Interviewer: The target is a phage head-tail adapter protein from Lactobacillaceae, and the site is a patch of strands and loops beside a helix. The binder is an antibody Fv.

The target sequence: MKTTYKRPTTSSGDLRTPIAFYRMTENEGIEPGEMLTEPLFECLSQAYAPSNKDNAILETHGVKRGVTVKIRDTRGGFFPKNNDGAVIDDYRYQNVHGENIVWNVVDVRPDFEDDRFIVVVLGESE

The starting binder: VH: QITLKESGPTLVKPTQTLTLTCTVSGFSLTDNIVHWIRQPPGKALEWLGVIYYTGRKSYNAAFMSRLTITKDNSKNQVVLTMNNMDPVDTATYYCARDDYDTFTLAYWGQGTLVTVSS VL: DIQMTQSPSSLSASVGDRVTITCKASQDISDFLAWYQQKPGKAPKLLIYDADSLHTGVPDRFSGSGYGTDFTFTISSLQPEDIATYFCQQYLNFRATFGQGTKLEIK

The two are predicted to dock like this:
């Protein structure tokens, strides 16, 4: 199989899940859910429930609730970093007031099944 | 059948505000992403910005100070507003919808030429 | 911004010829590249996405290849209806940028 062959990476029903990554500034009074005026990067993602491995990572960081996303590897462009914020543009990832939940990047790893992608483990900020 | 159609003024004076409306049919703005792109005469296409299906927006940094994109899901309309027009903003303006979760632009409006001159 | 440079800027070929157009990105864009056809007075029409995947309904005489920074678009046997300008587009970071275009004419 050629390395340029590509498989669809989205599942039915979760196609076209936009995600935006933001710099979170702890010392400037920015809170989860506050205005994030300029994203670092925006792309489409496949969002899904954390695996057992992901849940163990979240627990190690004291995070109770998380979501895992798969995004395209930019290979030298944007790469999510620990403590970056993320907003998923989907009603399933909104709070009870209809506001987008601000997630924190907890872990980033390659997708070992398809090296065109990376897996980002997101944790909900308290 | 998926369609997009741009409408609005074709002549604008310098410093005036341009308002263009993209009317869509055959798909829902609650489920789909719409982009604005322009093409100056004889030049490459320029991406202006996007409005996501939940209403969140992202703009080309070169235009973000004077560009606003809004939508009305019930009217099937996406509206581009660009302040402080200049002759260099003369272009054909397109709205477009992506296909295949990659932001590649499979569906385009016919475009509307906007001329900025005194 | 990621700059896209196409060559040649214009090309003249006969019906039945193989036509090749190249596109070079100023940085690695993986396979996040699309090719469009634009006829005078018309909007662009998507032909190829993800560098080498044919859009629905596009004839298989059109093809694309490449990864990273160097991309190639090919028409295997030129037809009269293929007269148009062809553009590449990167979409790595949502700020789509487009090549300058290659005008294709039939001699």
């Amino acid at each position: 199989m050629k390395t340029t062959y590509k498989r669809p990476t989205t599942s039915s029903g979760d196609l076209r899940t936009p995600i935006a990554f933001y710099r979170m500034t702890e010392n400037e009074g920015i809170e989860p859910g506050e205005m994030l005026t300029e994203p670092l990067f925006e792309c489409l993602s496949q969002a899904y429930a954390p695996s057992n491995k992901d849940n163990a990572i979240l627990e190690t960081h004291g995070v109770k609730r998380g979501v895992t996303v798969k995004i395209r590897d930019t290979r030298g462009g944007f790469f999510p970093k620990n403590n970056d914020g993320a907003v998923i543009d989907d009603y399933r990832y909104q709070n009870v007031h209809g506001e987008n939940i601000v997630w924190n990047v907890v872990d980033v790893r390659p997708d070992f099944e398809d090296d065109r992608f990376i897996v980002v483990v997101l944790g909900e900020s308290e | 059948q998926i369609t997009l159609k741009e409408s609005g003024p074709t002549l604008v004076k310098p410093t005036q505000t341009l308002t263009l409306t993209c009317t869509v049919s055959g798909f829902s703005l609650t489920d789909n992403i719409v982009h604005w792109i322009r093409q100056p005469p004889g030049k490459a296409l320029e991406w202006l910005g996007v409005i996501y299906y939940t209403g969140r927006k992202s703009y080309n940094a070169a235009f973000m100070s004077r560009l606003t994109i809004t939508k009305d899901n019930s009217k099937n309309q996406v509206v581009l507003t660009m302040n402080n027009m200049d002759p260099v903003d003369t272009a054909t303006y397109y709205c477009a919808r992506d296909d295949y979760d990659t932001f590649t632009l499979a569906y385009w409006g016919q475009g509307t030429l906007v001329t900025v001159s005194s | 911004d990621i700059q896209m440079t196409q060559s040649p800027s214009s090309l003249s070929a006969s019906v039945g010829d193989r036509v090749t157009i190249t596109c070079k990105a100023s940085q690695d864009i993986s396979d996040f590249l699309a090719w469009y056809q634009q006829k005078p007075g018309k909007a662009p029409k998507l032909l190829i996405y993800d560098a080498d995947s044919l859009h629905t309904g596009v004839p298989d005489r059109f093809s694309g290849s490449g990864y990273g920074t160097d991309f190639t678009f090919t028409i295997s046997s030129l037809q009269p209806e293929d007269i148009a300008t062809y553009f590449c587009q990167q979409y790595l970071n949502f700020r789509a940028t487009f090549g300058q275009g290659t005008k294709l004419e039939i001699k």

How should we read the comparisons?

Designer: Every structure and outcome is a model's prediction, plausible but unconfirmed by experiment. HC and LC mark the binder's heavy and light chains, each numbered sequentially, and residues without a prefix are the target's. Each design is built from, and compared with, the best so far, called the parent.

Interviewer: LC L92I changes a CDR-L3 leucine that rests on T74. Is predicted binding better, worse or the same?

Designer: Worse, so the parent stays. The model cannot place this design reliably, which leaves no contacts to explain the loss.

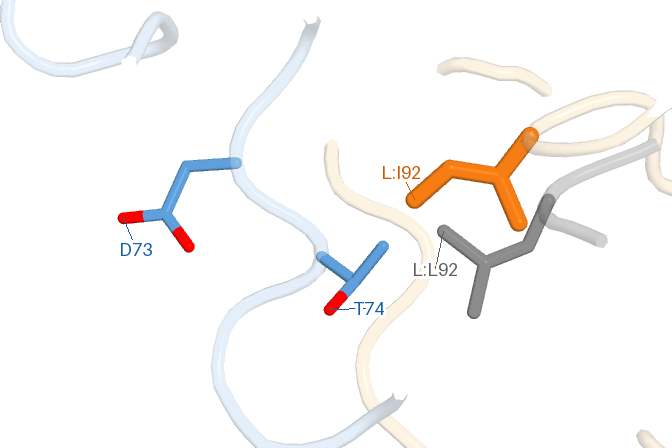
LC L92I near D73 and T74, with the old side chain gray, the new one orange and target residues blue. Here and below, any dashes link polar atoms that lie close in one sampled model; some don't hold up in repeat predictions, and the text doesn't count them.

Interviewer: HC T54, in CDR-H2, touches and hydrogen-bonds to D89. Does HC T54Y make the modelled association less stable?

Designer: No, stability is about the same, and threonine stays. The tyrosine bonds to D89 through its backbone and spreads over D89, D90 and Y91, while LC D28 meets R75. The extra contact apparently adds little.

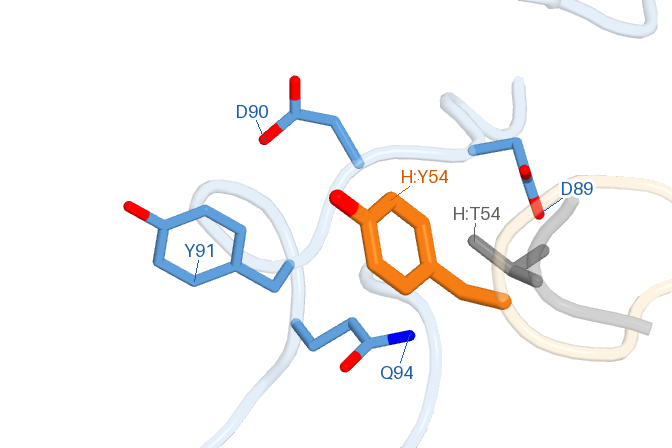
HC T54Y beside D89, D90, Y91 and Q94.

Interviewer: LC F32, in CDR-L1, lies against R72. Tell me whether LC F32K leaves expected binding better or worse.

Designer: Worse, and it is dropped. No dependable pose emerges, but a lysine beside the positive R72 may be repelled.

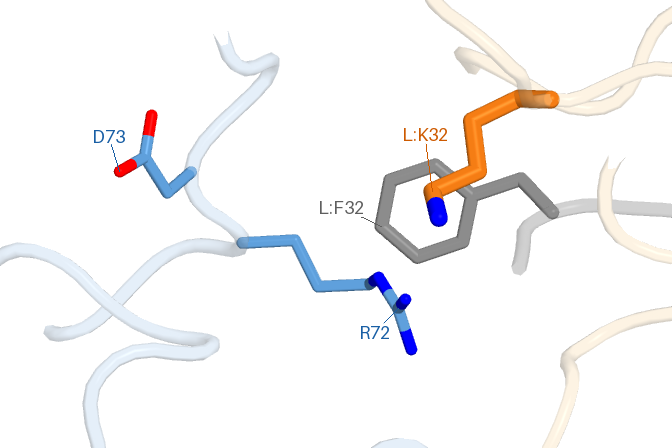
LC F32K with R72 and D73.

Interviewer: LC F94M replaces a CDR-L3 ring that covers E42, C43 and L44. How does predicted binding compare with the parent's?

Designer: It is better, and this becomes the parent. Methionine keeps those contacts and adds a backbone-to-backbone hydrogen bond with E42. Elsewhere, LC Q27 bonds to the T74 backbone and LC D28 touches R75. The flexible side chain may let the loop settle closer to the target's strand.

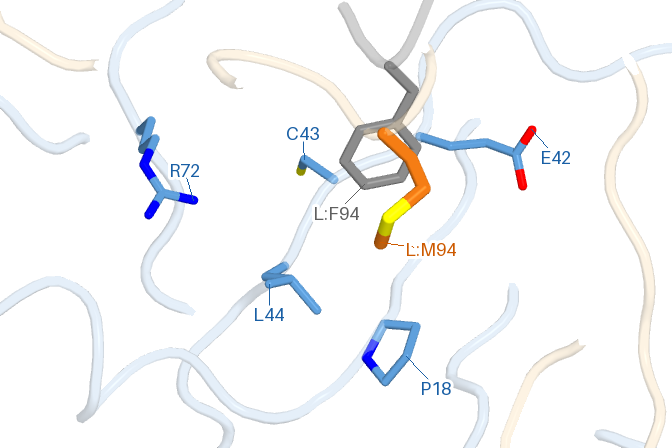
LC F94M with E42, C43 and L44.

Interviewer: HC Y52, in CDR-H2, contacts P18 and D89 and hydrogen-bonds to E42. HC F103, in CDR-H3, touches L15 and L44. Do HC Y52F and HC F103Q together destabilize the modelled complex?

Designer: No, it is about as stable, and neither is kept. HC F52 retains the packing without the E42 bond, and HC R56 loses its salt bridge to D89. HC Q103 bonds to the backbones of S12 and L15 and touches S12 and L44. Gains and losses may cancel, but the two substitutions cannot be judged separately.

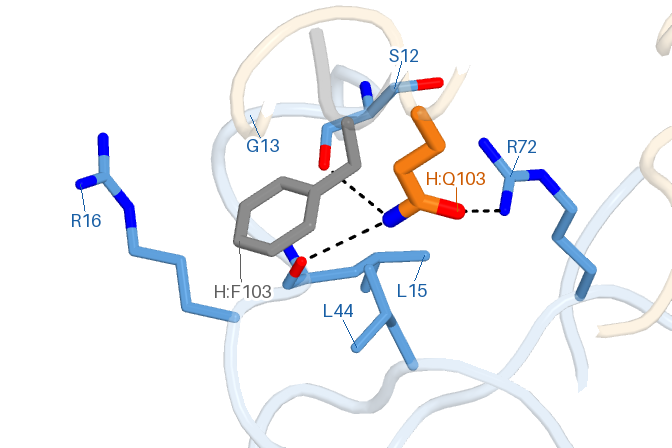
HC F103Q among S12, L15, L44 and R72.

Interviewer: HC R56, in CDR-H2, forms salt bridges with E42 and D89. Does HC R56F leave computed binding better or worse?

Designer: Far worse, so the parent stands. The pose is uncertain, but removing a positive charge between two acids plausibly costs more than the ring repays in this parent.

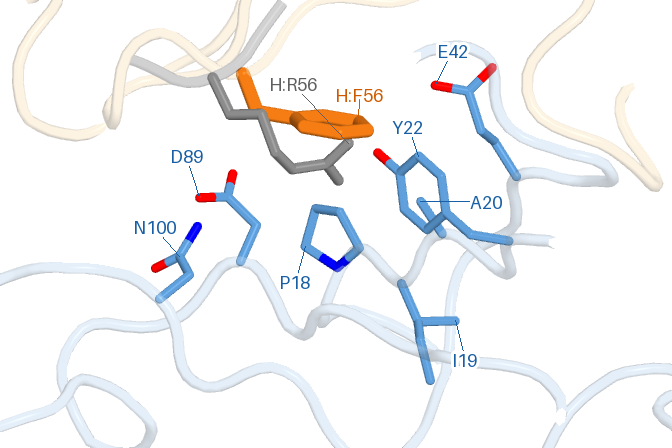
HC R56F near A20, E42 and D89.

Interviewer: In CDR-L1, LC S30 grazes R75 and R116, while LC F32 sits against R72, R116 and F117. With LC S30Y and LC F32Q, is predicted binding better, worse or the same?

Designer: Far worse, and both are discarded. There is no trustworthy pose. Crowding by the tyrosine or lost ring packing could contribute, but neither substitution can be singled out.

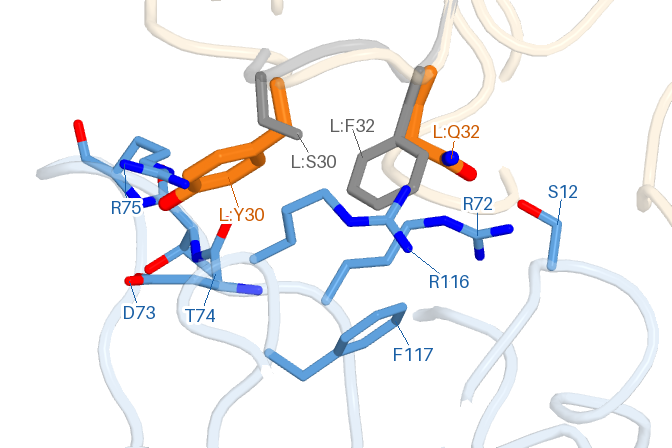
LC S30Y and LC F32Q laid onto the parent's pose, near R72, R75, R116 and F117.

Interviewer: LC L92 now touches both R72 and T74. Does LC L92Y make the computed association less stable?

Designer: Yes, so leucine stays. The design has no reliable placement, though a tyrosine may simply be too bulky here.

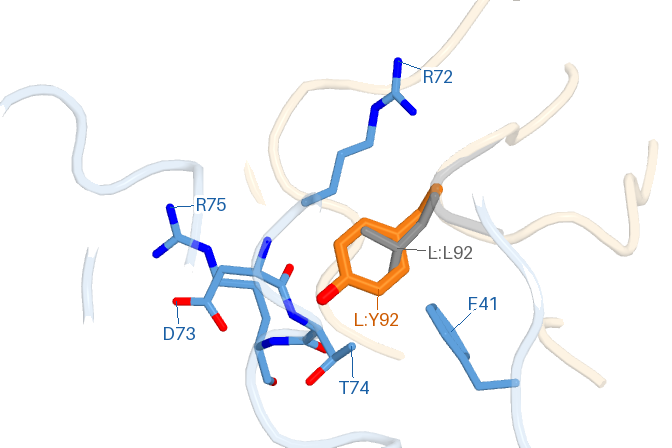
LC L92Y laid onto the parent's pose, beside F41, R72 and T74.

Interviewer: HC S58, in CDR-H2, hydrogen-bonds to E42. Is HC S58T expected to bind better or worse?

Designer: Worse, and serine remains. Threonine keeps the bond and also presses on E42, and LC R95 gains a salt bridge to that glutamate. These contacts do not explain the decline.

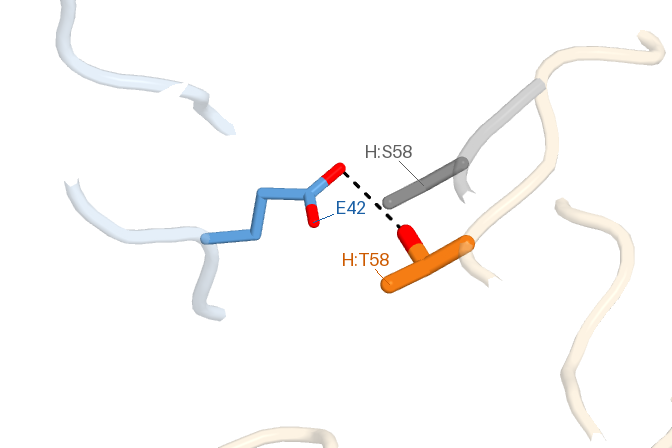
HC S58T next to E42.

Interviewer: HC R56F now comes with HC D98L. The arginine pairs with E42 and D89, while the CDR-H3 aspartate has no lasting target contact. Is modelled binding better, worse or unchanged?

Designer: Better, and both enter the parent. HC F56 rests on A20 and HC L98 on L44, while LC Q27 loses its bond to T74. HC R56F alone fares far worse in the same parent, so HC D98L makes the difference, perhaps by replacing an acid with a nonpolar group near L44. Whether it helps without HC R56F is unknown.

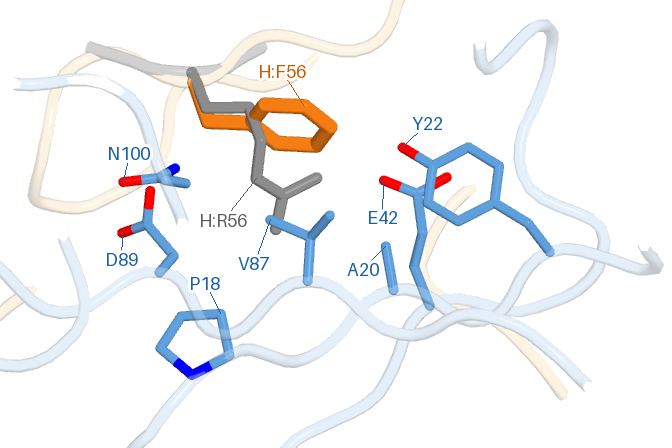
HC R56F with A20, E42, V87 and D89.

Interviewer: HC F103 now contacts S12, L15, L44 and R72. Does HC F103E weaken the predicted association?

Designer: No, it becomes more stable, and this is the new parent. Glutamate still touches S12 and forms a salt bridge with R72, while HC T54 gains a hydrogen bond to N100. Since glutamine, in its paired design, brings no net gain, the negative charge is probably what helps.

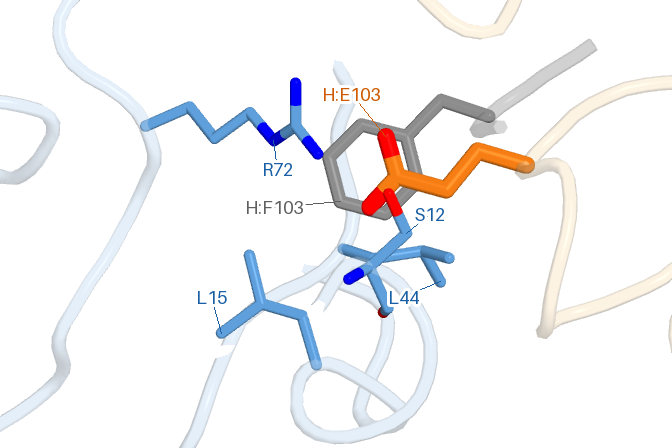
HC F103E among S12, L15, L44 and R72.

Interviewer: LC R95, in CDR-L3, lies on E42 and forms salt bridges with it and E38. Tell me whether LC R95E leaves computed binding better or worse.

Designer: Worse, so arginine stays. The glutamate makes no consistent contact, probably because the two acids repel it.

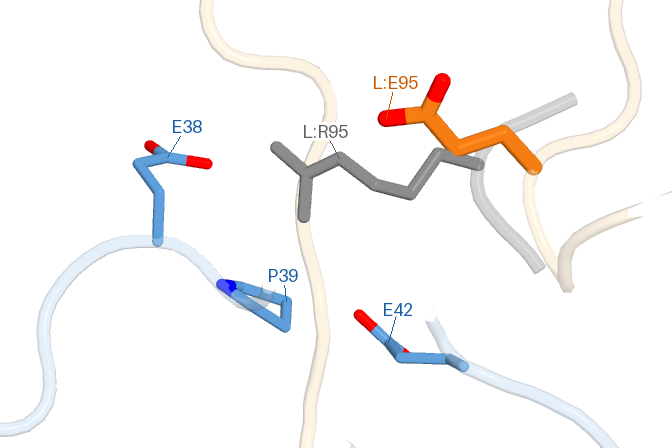
LC R95E near E38, P39 and E42.

Interviewer: LC F32S removes the ring resting on R72. Is predicted binding better, worse or the same?

Designer: About the same, and the parent is retained. Serine has no steady partner, LC N93 gains a bond to the E42 backbone, and HC I33 loses touch with P18. The ring seems dispensable in this parent, so the earlier losses may reflect the incoming residues or the different parents.

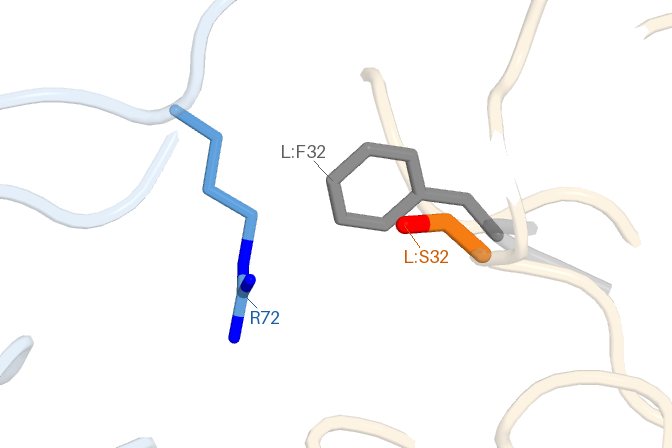
LC F32S beside R72.

Interviewer: HC D101, in CDR-H3, only brushes S12 and G13. Does HC D101F make the modelled complex less stable?

Designer: No, stability is similar, and aspartate stays. Phenylalanine skims the same residues, and HC T54 loses its bond to N100. The position seems too peripheral to matter much.

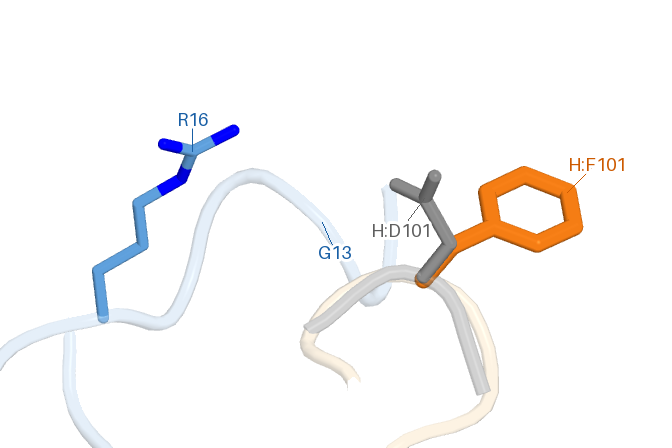
HC D101F near G13 and R16.

Interviewer: In this parent, LC L92 lies against F41 and T74. Does LC L92I leave expected binding better or worse here?

Designer: Neither; it looks about equal, and leucine stays. Isoleucine keeps only the T74 contact. The same substitution hurts the starting design, so the intervening changes may make the interface more tolerant.

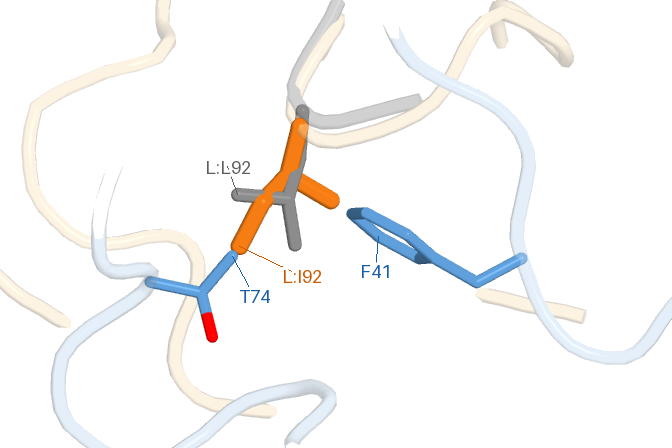
LC L92I with F41 and T74.

Interviewer: LC D50L alters a CDR-L2 aspartate that scarcely reaches R72. Is computed binding better, worse or the same?

Designer: About the same, so it is not kept. Leucine is just as marginal against R72, suggesting that neither side chain contributes much.

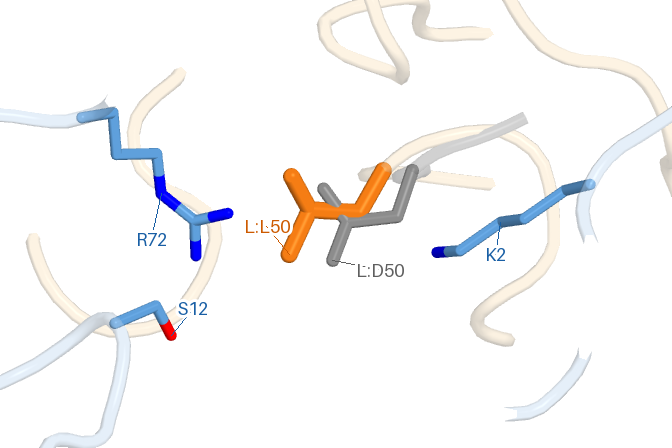
LC D50L near K2, S12 and R72.

Interviewer: Which design is best overall?

Designer: The one carrying LC F94M, HC R56F, HC D98L and HC F103E. Its predicted binding is far better than the start's, with moderate confidence in the modelled interface.

Its sequence: VH: QITLKESGPTLVKPTQTLTLTCTVSGFSLTDNIVHWIRQPPGKALEWLGVIYYTGFKSYNAAFMSRLTITKDNSKNQVVLTMNNMDPVDTATYYCARLDYDTETLAYWGQGTLVTVSS VL: DIQMTQSPSSLSASVGDRVTITCKASQDISDFLAWYQQKPGKAPKLLIYDADSLHTGVPDRFSGSGYGTDFTFTISSLQPEDIATYFCQQYLNMRATFGQGTKLEIK

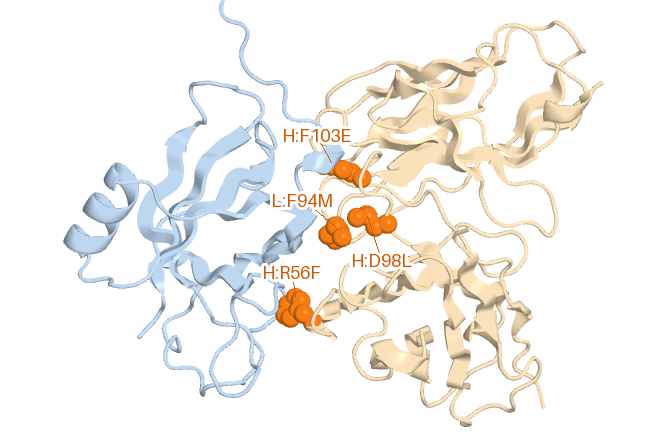
The whole final complex, with the target pale blue, the binder pale orange and side chains that differ from the start as orange spheres.

Interviewer: What does this target want from a binder?

Designer: The predictions favor matched charges around nonpolar packing. R72 suits an acid at HC 103, with LC D31 also pairing there, while E38 and E42 suit arginine at LC 95. Flexible methionine is favored at LC 94, against E42. So is phenylalanine at HC 56, over A20, M35 and V87, when leucine accompanies it at HC 98.

The modelled interface also rests on the rings of HC Y52 and HC Y53 around P18, hydrogen bonds from HC T54 to D89 and HC S58 to E42, and LC L92 against F41 and T74.

The predictions argue against an acid at LC 95, lysine at LC 32, tyrosine at LC 92, threonine at HC 58, LC S30Y with LC F32Q, and HC R56F alone. Nonpolar side chains at the fringe, HC 101 and LC 50, offer no evident gain.